# Mutating an antibody against a DUF2283 protein

The target is a DUF2283 domain-containing protein from Aquificae: MKVQYFPDTDTLYIELINATSVESEEIMEDIVVDYDTRGRIVGIEIEHFTERFRDKPVDIPIKLTSA

The starting Fv, with heavy (HC) and light (LC) chains each numbered sequentially: VH: QVQLQQSGAELVRPGTSVKMSCKAAGYTFLAEVAGWIKQRPGHGLEWIGDIFPLIGISNYNEKFKVKATLTADTSSVTAYMQLSSLTSEDSAIYYCTRTYLYTFLYWGQGTLVTVSA VL: DIVMTQSPSSLAMSVGQKVTLSCKSSQSVYSSKRNKNYLAWYQQKPGQSPKMLVYFASIRASGVPDRFIGSGSGTDFTLTISSVQAEDLADYFCQQSLNGRSTFGAGTKLELK

Co-folded model of the target and the binder:
Amino acid sequence: MKVQYFPDTDTLYIELINATSVESEEIMEDIVVDYDTRGRIVGIEIEHFTERFRDKPVDIPIKLTSA
Amino acid sequence: QVQLQQSGAELVRPGTSVKMSCKAAGYTFLAEVAGWIKQRPGHGLEWIGDIFPLIGISNYNEKFKVKATLTADTSSVTAYMQLSSLTSEDSAIYYCTRTYLYTFLYWGQGTLVTVSA
Amino acid sequence: DIVMTQSPSSLAMSVGQKVTLSCKSSQSVYSSKRNKNYLAWYQQKPGQSPKMLVYFASIRASGVPDRFIGSGSGTDFTLTISSVQAEDLADYFCQQSLNGRSTFGAGTKLELK
């Protein structure tokens, strides 16, 4: 799992699986999920990241369950 | 298919809090967003908020931002909503949902909350 | 908030008749980013939870009979029931969900004569 921040687009990216993304979907305002050909979540994009979390460090608790 | 089972009806006093649950049975996708809807005669359907359990992020209707608190437990596939500082206006049926593409695809049976002095 | 206005508020029809329900939004519910109208229709029978009939204005949900036809774009939407059946007695709600901030119409009550 890798976390990367892109300052020029104010986007935080969370890579869950190192696989090719073939489809993306906005599931909530500013939250985009990337999927592979098998329908697995490979990444999560948090857009407008600093606007959403402008006052505090962000703790993102991720609990992964086996498929 | 997903079946959503909500906790039972609540009869509570004004000024108290109530916490209800919504558990998914069957297969669910990790990207499902859990939503909550209020239904009261004469006031129609009102969206309260959503939670994305995987990363714990919630969005609220501003009308409910102080009233409602959404949490989730991904290991038990359960979403929770707590309503605080209850008044008679909080008497309603509360539905949980699982959303897909911003639509409410799966609905629980509803939890009736009655706030009575 | 985007206000959703449904008409009529109630309607009485005979089995086999065509029914057209209107839903109008105070602002466009079209997303150019997704090229979709974020408009859904729900059926709620007495004593039951709502059930999704149509999403993205015109796509029927799985298991929904072909007689339910959603159409429209922007701010003006309709749900047509091409031949009403006895089991269609229900309240019908439209919902916009542009940017994930849902609002609902007040509903249309469909009664059978």

All structures and binding effects here are computer predictions, not measurements.

## HC Ile57Val, LC Arg34His

How does the starting design respond to two smaller side chains?

Result: Computed binding is about unchanged, so the starting design remains the current lead. HC Val57 keeps touching target Ile31 but trades Ile46 and Phe53 for Arg52. LC position 34 only grazes the target with either residue.

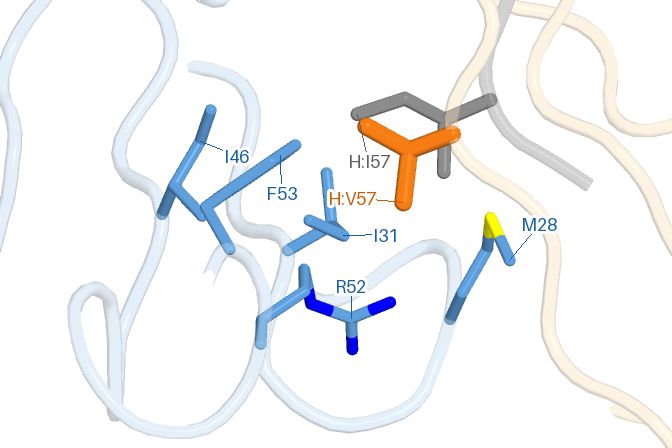
HC Ile57Val near target Ile31, Ile46, Arg52 and Phe53, with the old side chain gray, the new one orange and target residues blue. Throughout, dashed lines are the polar contacts of just the one model drawn; the text counts only contacts that most of the models share.

## HC Glu32Arg, Leu54Phe, Tyr102Met, Thr103Ser

What happens when a charge reversal accompanies changes in two other loops?

Result: This candidate is expected to enhance affinity and becomes the current lead. HC Glu32 had no steady contact, whereas Arg32 forms a salt bridge with target Glu25 and a hydrogen bond with Tyr35. HC Phe54 extends leucine's contact with target Ile44 to Leu16 and Ile41.

HC Met102 keeps target Glu26 and Met28 but loses Ile27 and tyrosine's backbone hydrogen bond, while HC Ser103 makes no steady contact. Charge pairing and wider hydrophobic coverage plausibly help, though no mutation can be credited alone.

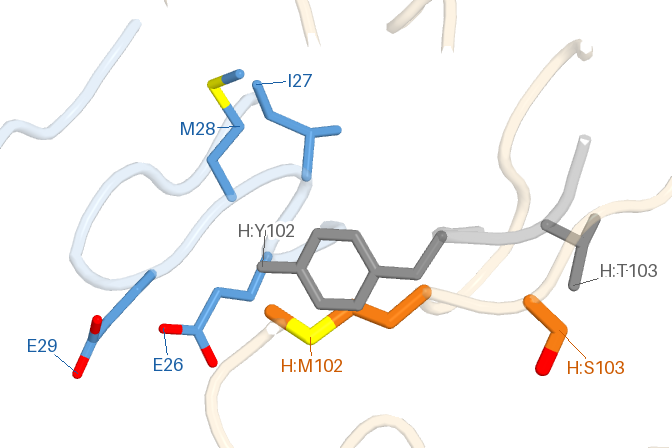
HC Tyr102Met and Thr103Ser, with target Glu26 through Glu29.

## HC Val33Leu

What does one extra carbon do at this CDR-H1 contact?

Result: Computed binding goes down. Both residues rest against target Ile27 and Met28, so the contacts don't explain the drop. Valine's compact shape may simply fit better.

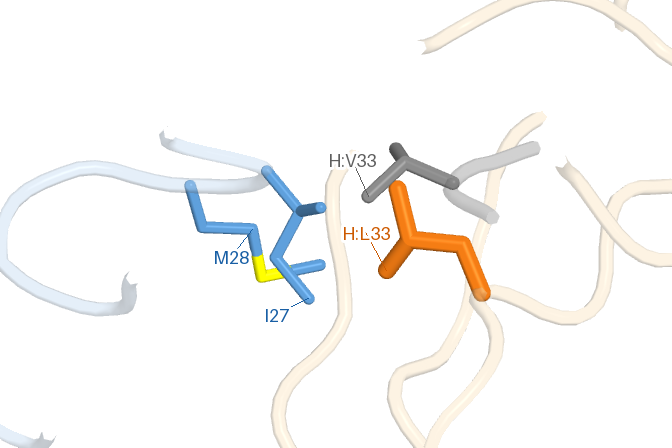
HC Val33Leu beside target Ile27 and Met28.

## HC Ala31His, Ser58Tyr

How do rings fare in place of two small residues?

Result: The pair is expected to reduce affinity. HC His31 touches target Tyr35 and Ile41 but loses alanine's backbone hydrogen bond to Tyr35, perhaps because the ring displaces the loop. HC Tyr58 only brushes target Met28.

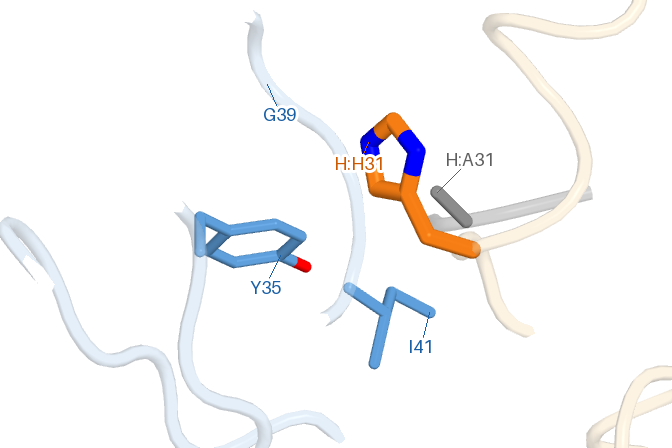
HC Ala31His with target Tyr35, Gly39 and Ile41.

## HC Arg32Phe, Phe52Val, Thr99Asn, LC Arg34His

What follows from adding a phenyl ring at one site and removing one at another, alongside two polar substitutions?

Result: Computed binding falls, and the pose shifts. HC Phe32 cannot keep the salt bridge to target Glu25. HC Val52 barely reaches the surface where phenylalanine covered target Ile27, Met28, Val33 and Ile41. Either loss could be responsible, while HC Asn99 and LC His34 make only glancing contact.

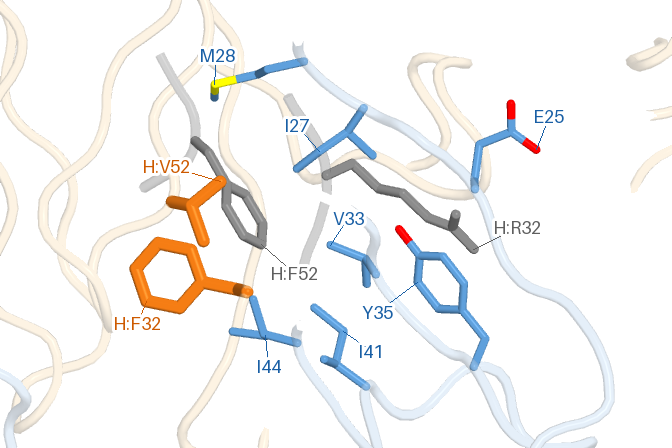
HC Phe52Val and Arg32Phe, with target Glu25, Ile27, Val33, Tyr35 and Ile41.

## HC Thr28Asp

Does an acid at the edge of CDR-H1 matter?

Result: Computed binding goes up, and the current lead now carries Asp28. The threonine had no steady contact, and the aspartate merely skims target Gly39. The benefit may be indirect: HC Tyr100 now meets target Glu25, HC Met102 meets Ile27, and LC Tyr38 hydrogen-bonds to Glu26.

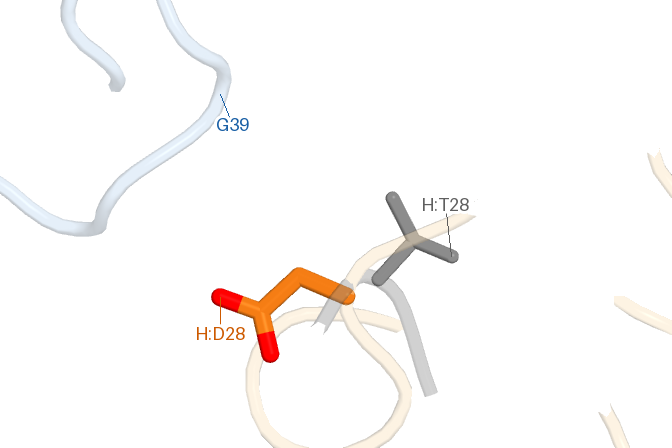
HC Thr28Asp near target Gly39.

## HC Phe54Leu, Ile55Leu, Tyr100Lys, LC Asn99Pro

What do two leucines in CDR-H2 do, together with a lysine and a proline in the CDR3 loops?

Result: This combination is expected to reduce affinity. HC Leu54 touches target Ile62 but gives up Leu16, Ile41 and Ile44, a plausible cost of losing the ring. HC Leu55 moves from target Ile60 to Ile44 and Ile62. Despite its opposite charge, HC Lys100 hardly reaches target Glu25, and LC Pro99 contacts Glu26 instead of Glu29.

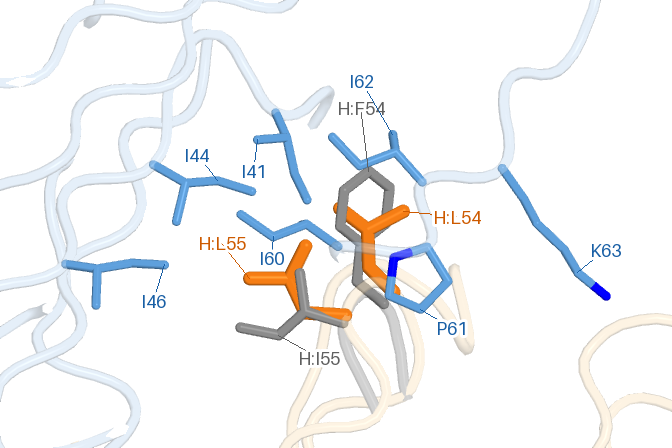
HC Phe54Leu and Ile55Leu among target Ile41, Ile44, Ile60 and Ile62.

## HC Leu30Ala, Ile55Leu

How does Leu55 fare with Phe54 retained and position 30 trimmed?

Result: Computed binding rises, and both mutations join the current lead. HC Leu55 keeps target Ile60 and adds Ile44, while HC Phe54 gains Pro61. HC Ala30 gives up leucine's contact with target Lys63. Fuller hydrophobic packing is a reasonable explanation, although the two effects cannot be separated.

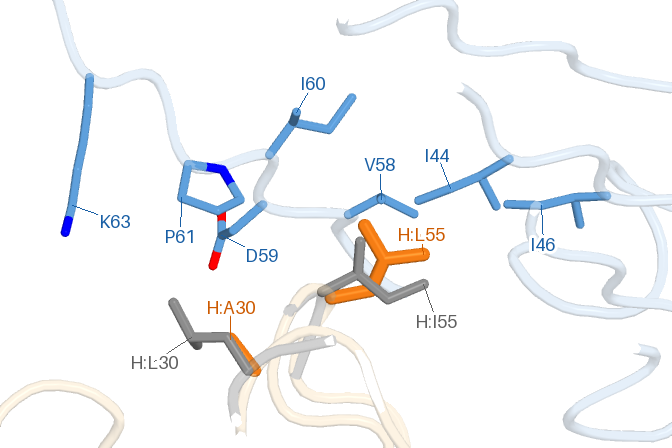
HC Ile55Leu and Leu30Ala, with target Ile44, Ile60, Pro61 and Lys63.

## HC Ile51Met, Phe54Met, Leu101Tyr, Met102Trp

What if CDR-H2 gets flexible methionines and CDR-H3 gets large rings?

Result: Predicted affinity holds steady, and the current lead stays. HC Met54 keeps target Leu16, Ile41 and Ile44 and extends to Ile62 and Leu64. HC Tyr101 adds hydrogen bonds to target Glu23 and Ser24, and HC Trp102 to the backbone of Glu26 and Ile27. HC position 51 stays marginal. Packing lost elsewhere, on target Met28, Ile44 and Phe53, may offset these gains.

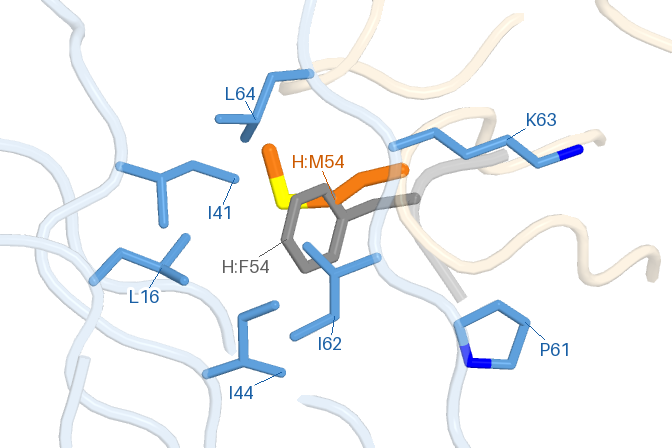
HC Phe54Met with target Leu16, Ile41, Ile44 and Pro61 through Leu64.

## LC Asn99Thr

Does swapping an amide for a hydroxyl in CDR-L3 make a difference?

Result: Computed binding barely moves, so the mutation is not kept. Threonine loosens asparagine's contact with target Glu29, suggesting that this contact contributes little.

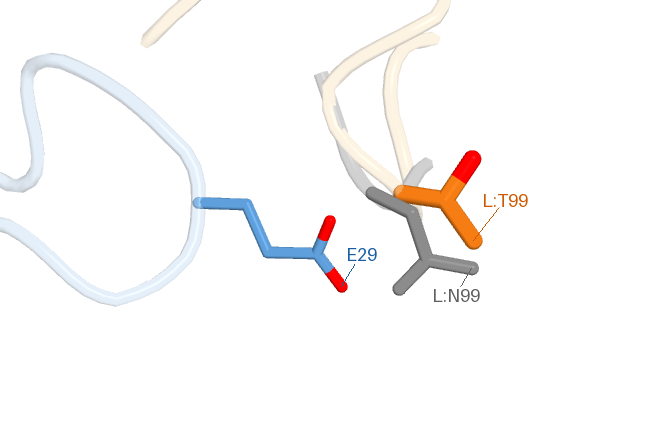
LC Asn99Thr beside target Glu29.

## HC Arg32His, Met102Ile

How do histidine and isoleucine compare with two long, flexible side chains?

Result: They are expected to reduce affinity sharply, and the pose shifts. HC His32, shorter and mostly uncharged, loses target Glu25 and Tyr35, and HC Ala31 loses its contacts too. Branched HC Ile102 keeps only target Ile27, dropping Glu26 and Met28. Both positions may need reach.

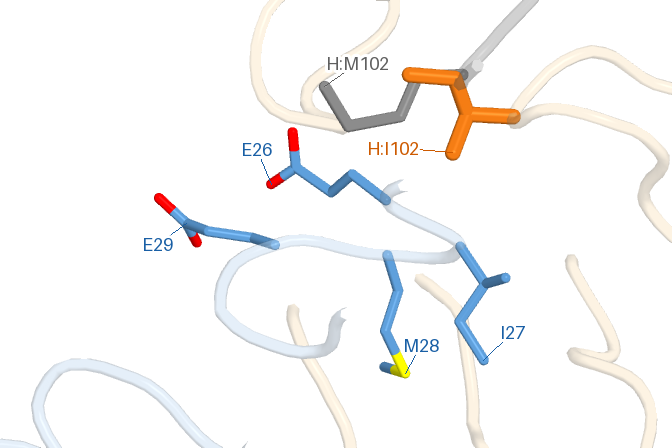
HC Met102Ile with target Glu26 through Glu29.

## HC Ser58Thr, LC Asn99Thr

What happens with a threonine in each chain?

Result: No real change in affinity is predicted, and neither is carried forward. HC position 58 has no steady contact before or after, and LC Thr99 again only grazes target Glu29.

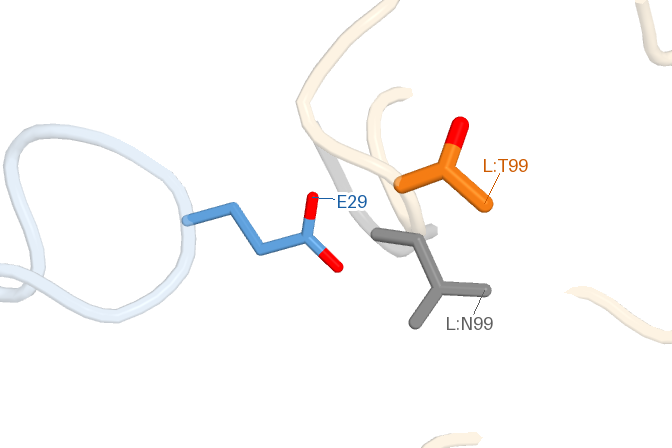
LC Asn99Thr next to target Glu29.

## LC Ser31Tyr

What does a larger side chain do at this CDR-L1 site?

Result: Computed binding stays level, leaving the current lead in place. The serine had no steady contact, and the tyrosine just brushes target Glu26. LC Lys33 loses its salt bridge to target Asp30 at no evident net cost.

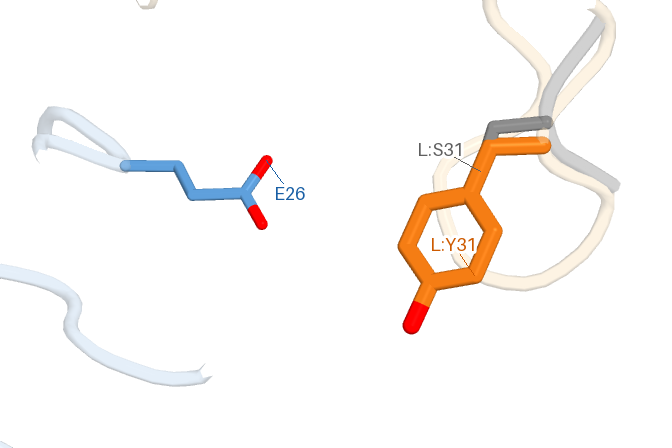
LC Ser31Tyr near target Glu26.

## LC Tyr38Asp, Asn99Asp

How do two acids fare opposite the target's glutamates?

Result: Affinity is expected to stay about the same, so the current lead stands. LC Asp38 loses tyrosine's hydrogen bond to target Glu26, and LC Asp99 puts a like charge near Glu29. A new salt bridge from LC Lys33 to target Glu26 may compensate.

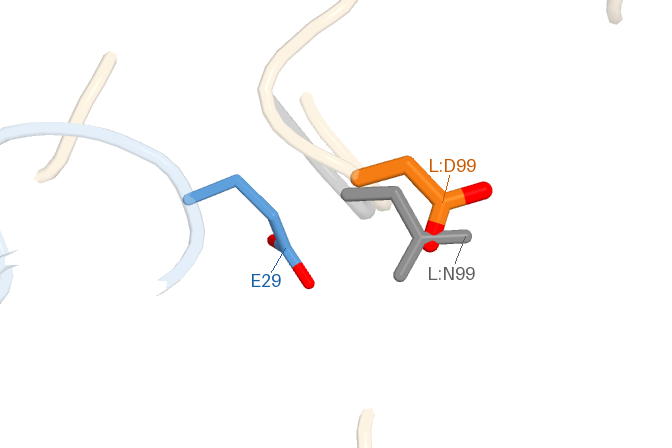
LC Asn99Asp beside target Glu29.

## HC Asp28Trp, Arg32Met, Leu55Ala, Ser58Asp

What comes of changing size and charge across CDR-H1 and CDR-H2?

Result: Computed binding drops steeply, and no reliable pose emerges. New contacts therefore cannot be read. Still, HC Met32 lacks the charge that paired with target Glu25, and HC Ala55 lacks the bulk that covered Ile44 and Ile60.

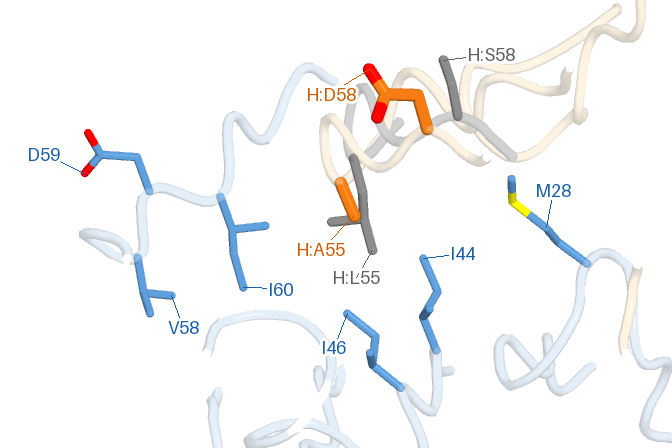
HC Leu55Ala and Ser58Asp, with target Met28, Ile44 and Ile60.

## HC Phe52Leu

How does leucine compare with phenylalanine at this CDR-H2 position?

Result: This single mutation is expected to reduce affinity greatly. Phenylalanine spans target Ile27, Val33, Ile41 and Ile44, while leucine retains only Ile27. As with valine earlier, a smaller hydrophobic residue seems unable to cover the patch.

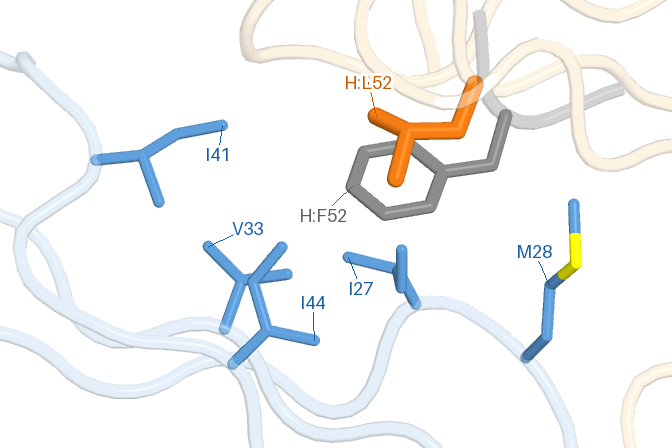
HC Phe52Leu with target Ile27, Val33, Ile41 and Ile44.

## HC Asp50Glu, Phe54Tyr, Tyr100Ile, LC Tyr38Ser

What happens when one tyrosine is added, two are removed and an acid is lengthened?

Result: Computed binding goes far down. HC Tyr54 loses target Pro61 and brings a hydroxyl to a nonpolar surface, while HC Glu50 presses a charged side chain against target Met28. Both could be costly. HC Ile100 slips off target Glu25, and LC Ser38 loses the hydrogen bond to Glu26, though an earlier candidate tolerated that loss.

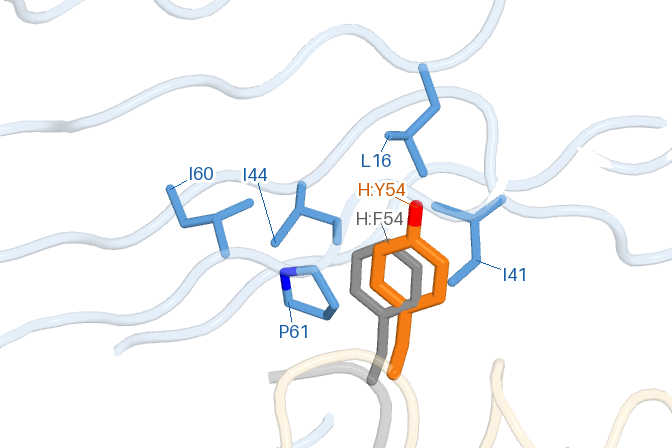
HC Phe54Tyr with target Leu16, Ile41, Ile44 and Pro61.

## What this target wants from a binder

The best design carries HC Thr28Asp, Leu30Ala, Glu32Arg, Leu54Phe, Ile55Leu, Tyr102Met and Thr103Ser. Its predicted binding is far better than the start's, with moderate confidence in the modelled interface.

Its sequence: VH: QVQLQQSGAELVRPGTSVKMSCKAAGYDFAARVAGWIKQRPGHGLEWIGDIFPFLGISNYNEKFKVKATLTADTSSVTAYMQLSSLTSEDSAIYYCTRTYLMSFLYWGQGTLVTVSA VL: DIVMTQSPSSLAMSVGQKVTLSCKSSQSVYSSKRNKNYLAWYQQKPGQSPKMLVYFASIRASGVPDRFIGSGSGTDFTLTISSVQAEDLADYFCQQSLNGRSTFGAGTKLELK

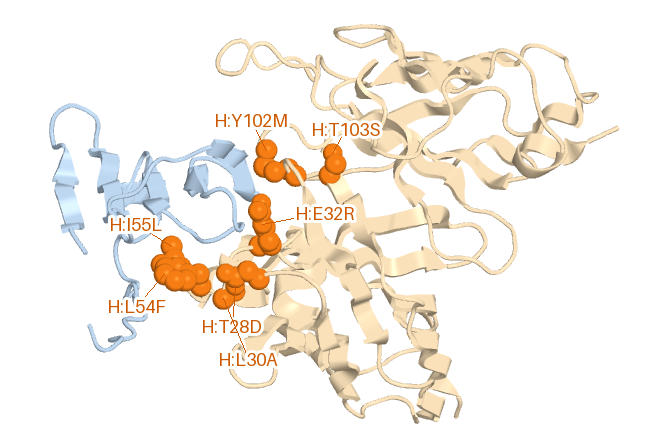
The whole final complex, with the target pale blue, the binder pale orange and side chains that differ from the start as orange spheres.

The predictions favor broad hydrophobic coverage from CDR-H2. HC Phe52 has the clearest support, lying across target Ile27, Val33, Ile41 and Ile44. HC Phe54 and Leu55 extend that coverage to target Leu16, Ile60 and Pro61, and methionine at 54 was tolerated in one combination.

In CDR-H1, they favor Asp28 at the edge, small Ala31 near target Tyr35, compact Val33 against target Ile27 and Met28, and a long, positive Arg32 facing target Glu25. In CDR-H3, they favor Tyr100 on target Glu25 and a side chain at 102, such as methionine, that spans target Glu26 through Met28. The tested LC positions appear more forgiving.

The predictions argue against shrinking HC Phe52 or swapping HC Val33 for leucine. Replacing HC Arg32 or Tyr100 also accompanied a drop every time, though always alongside other mutations.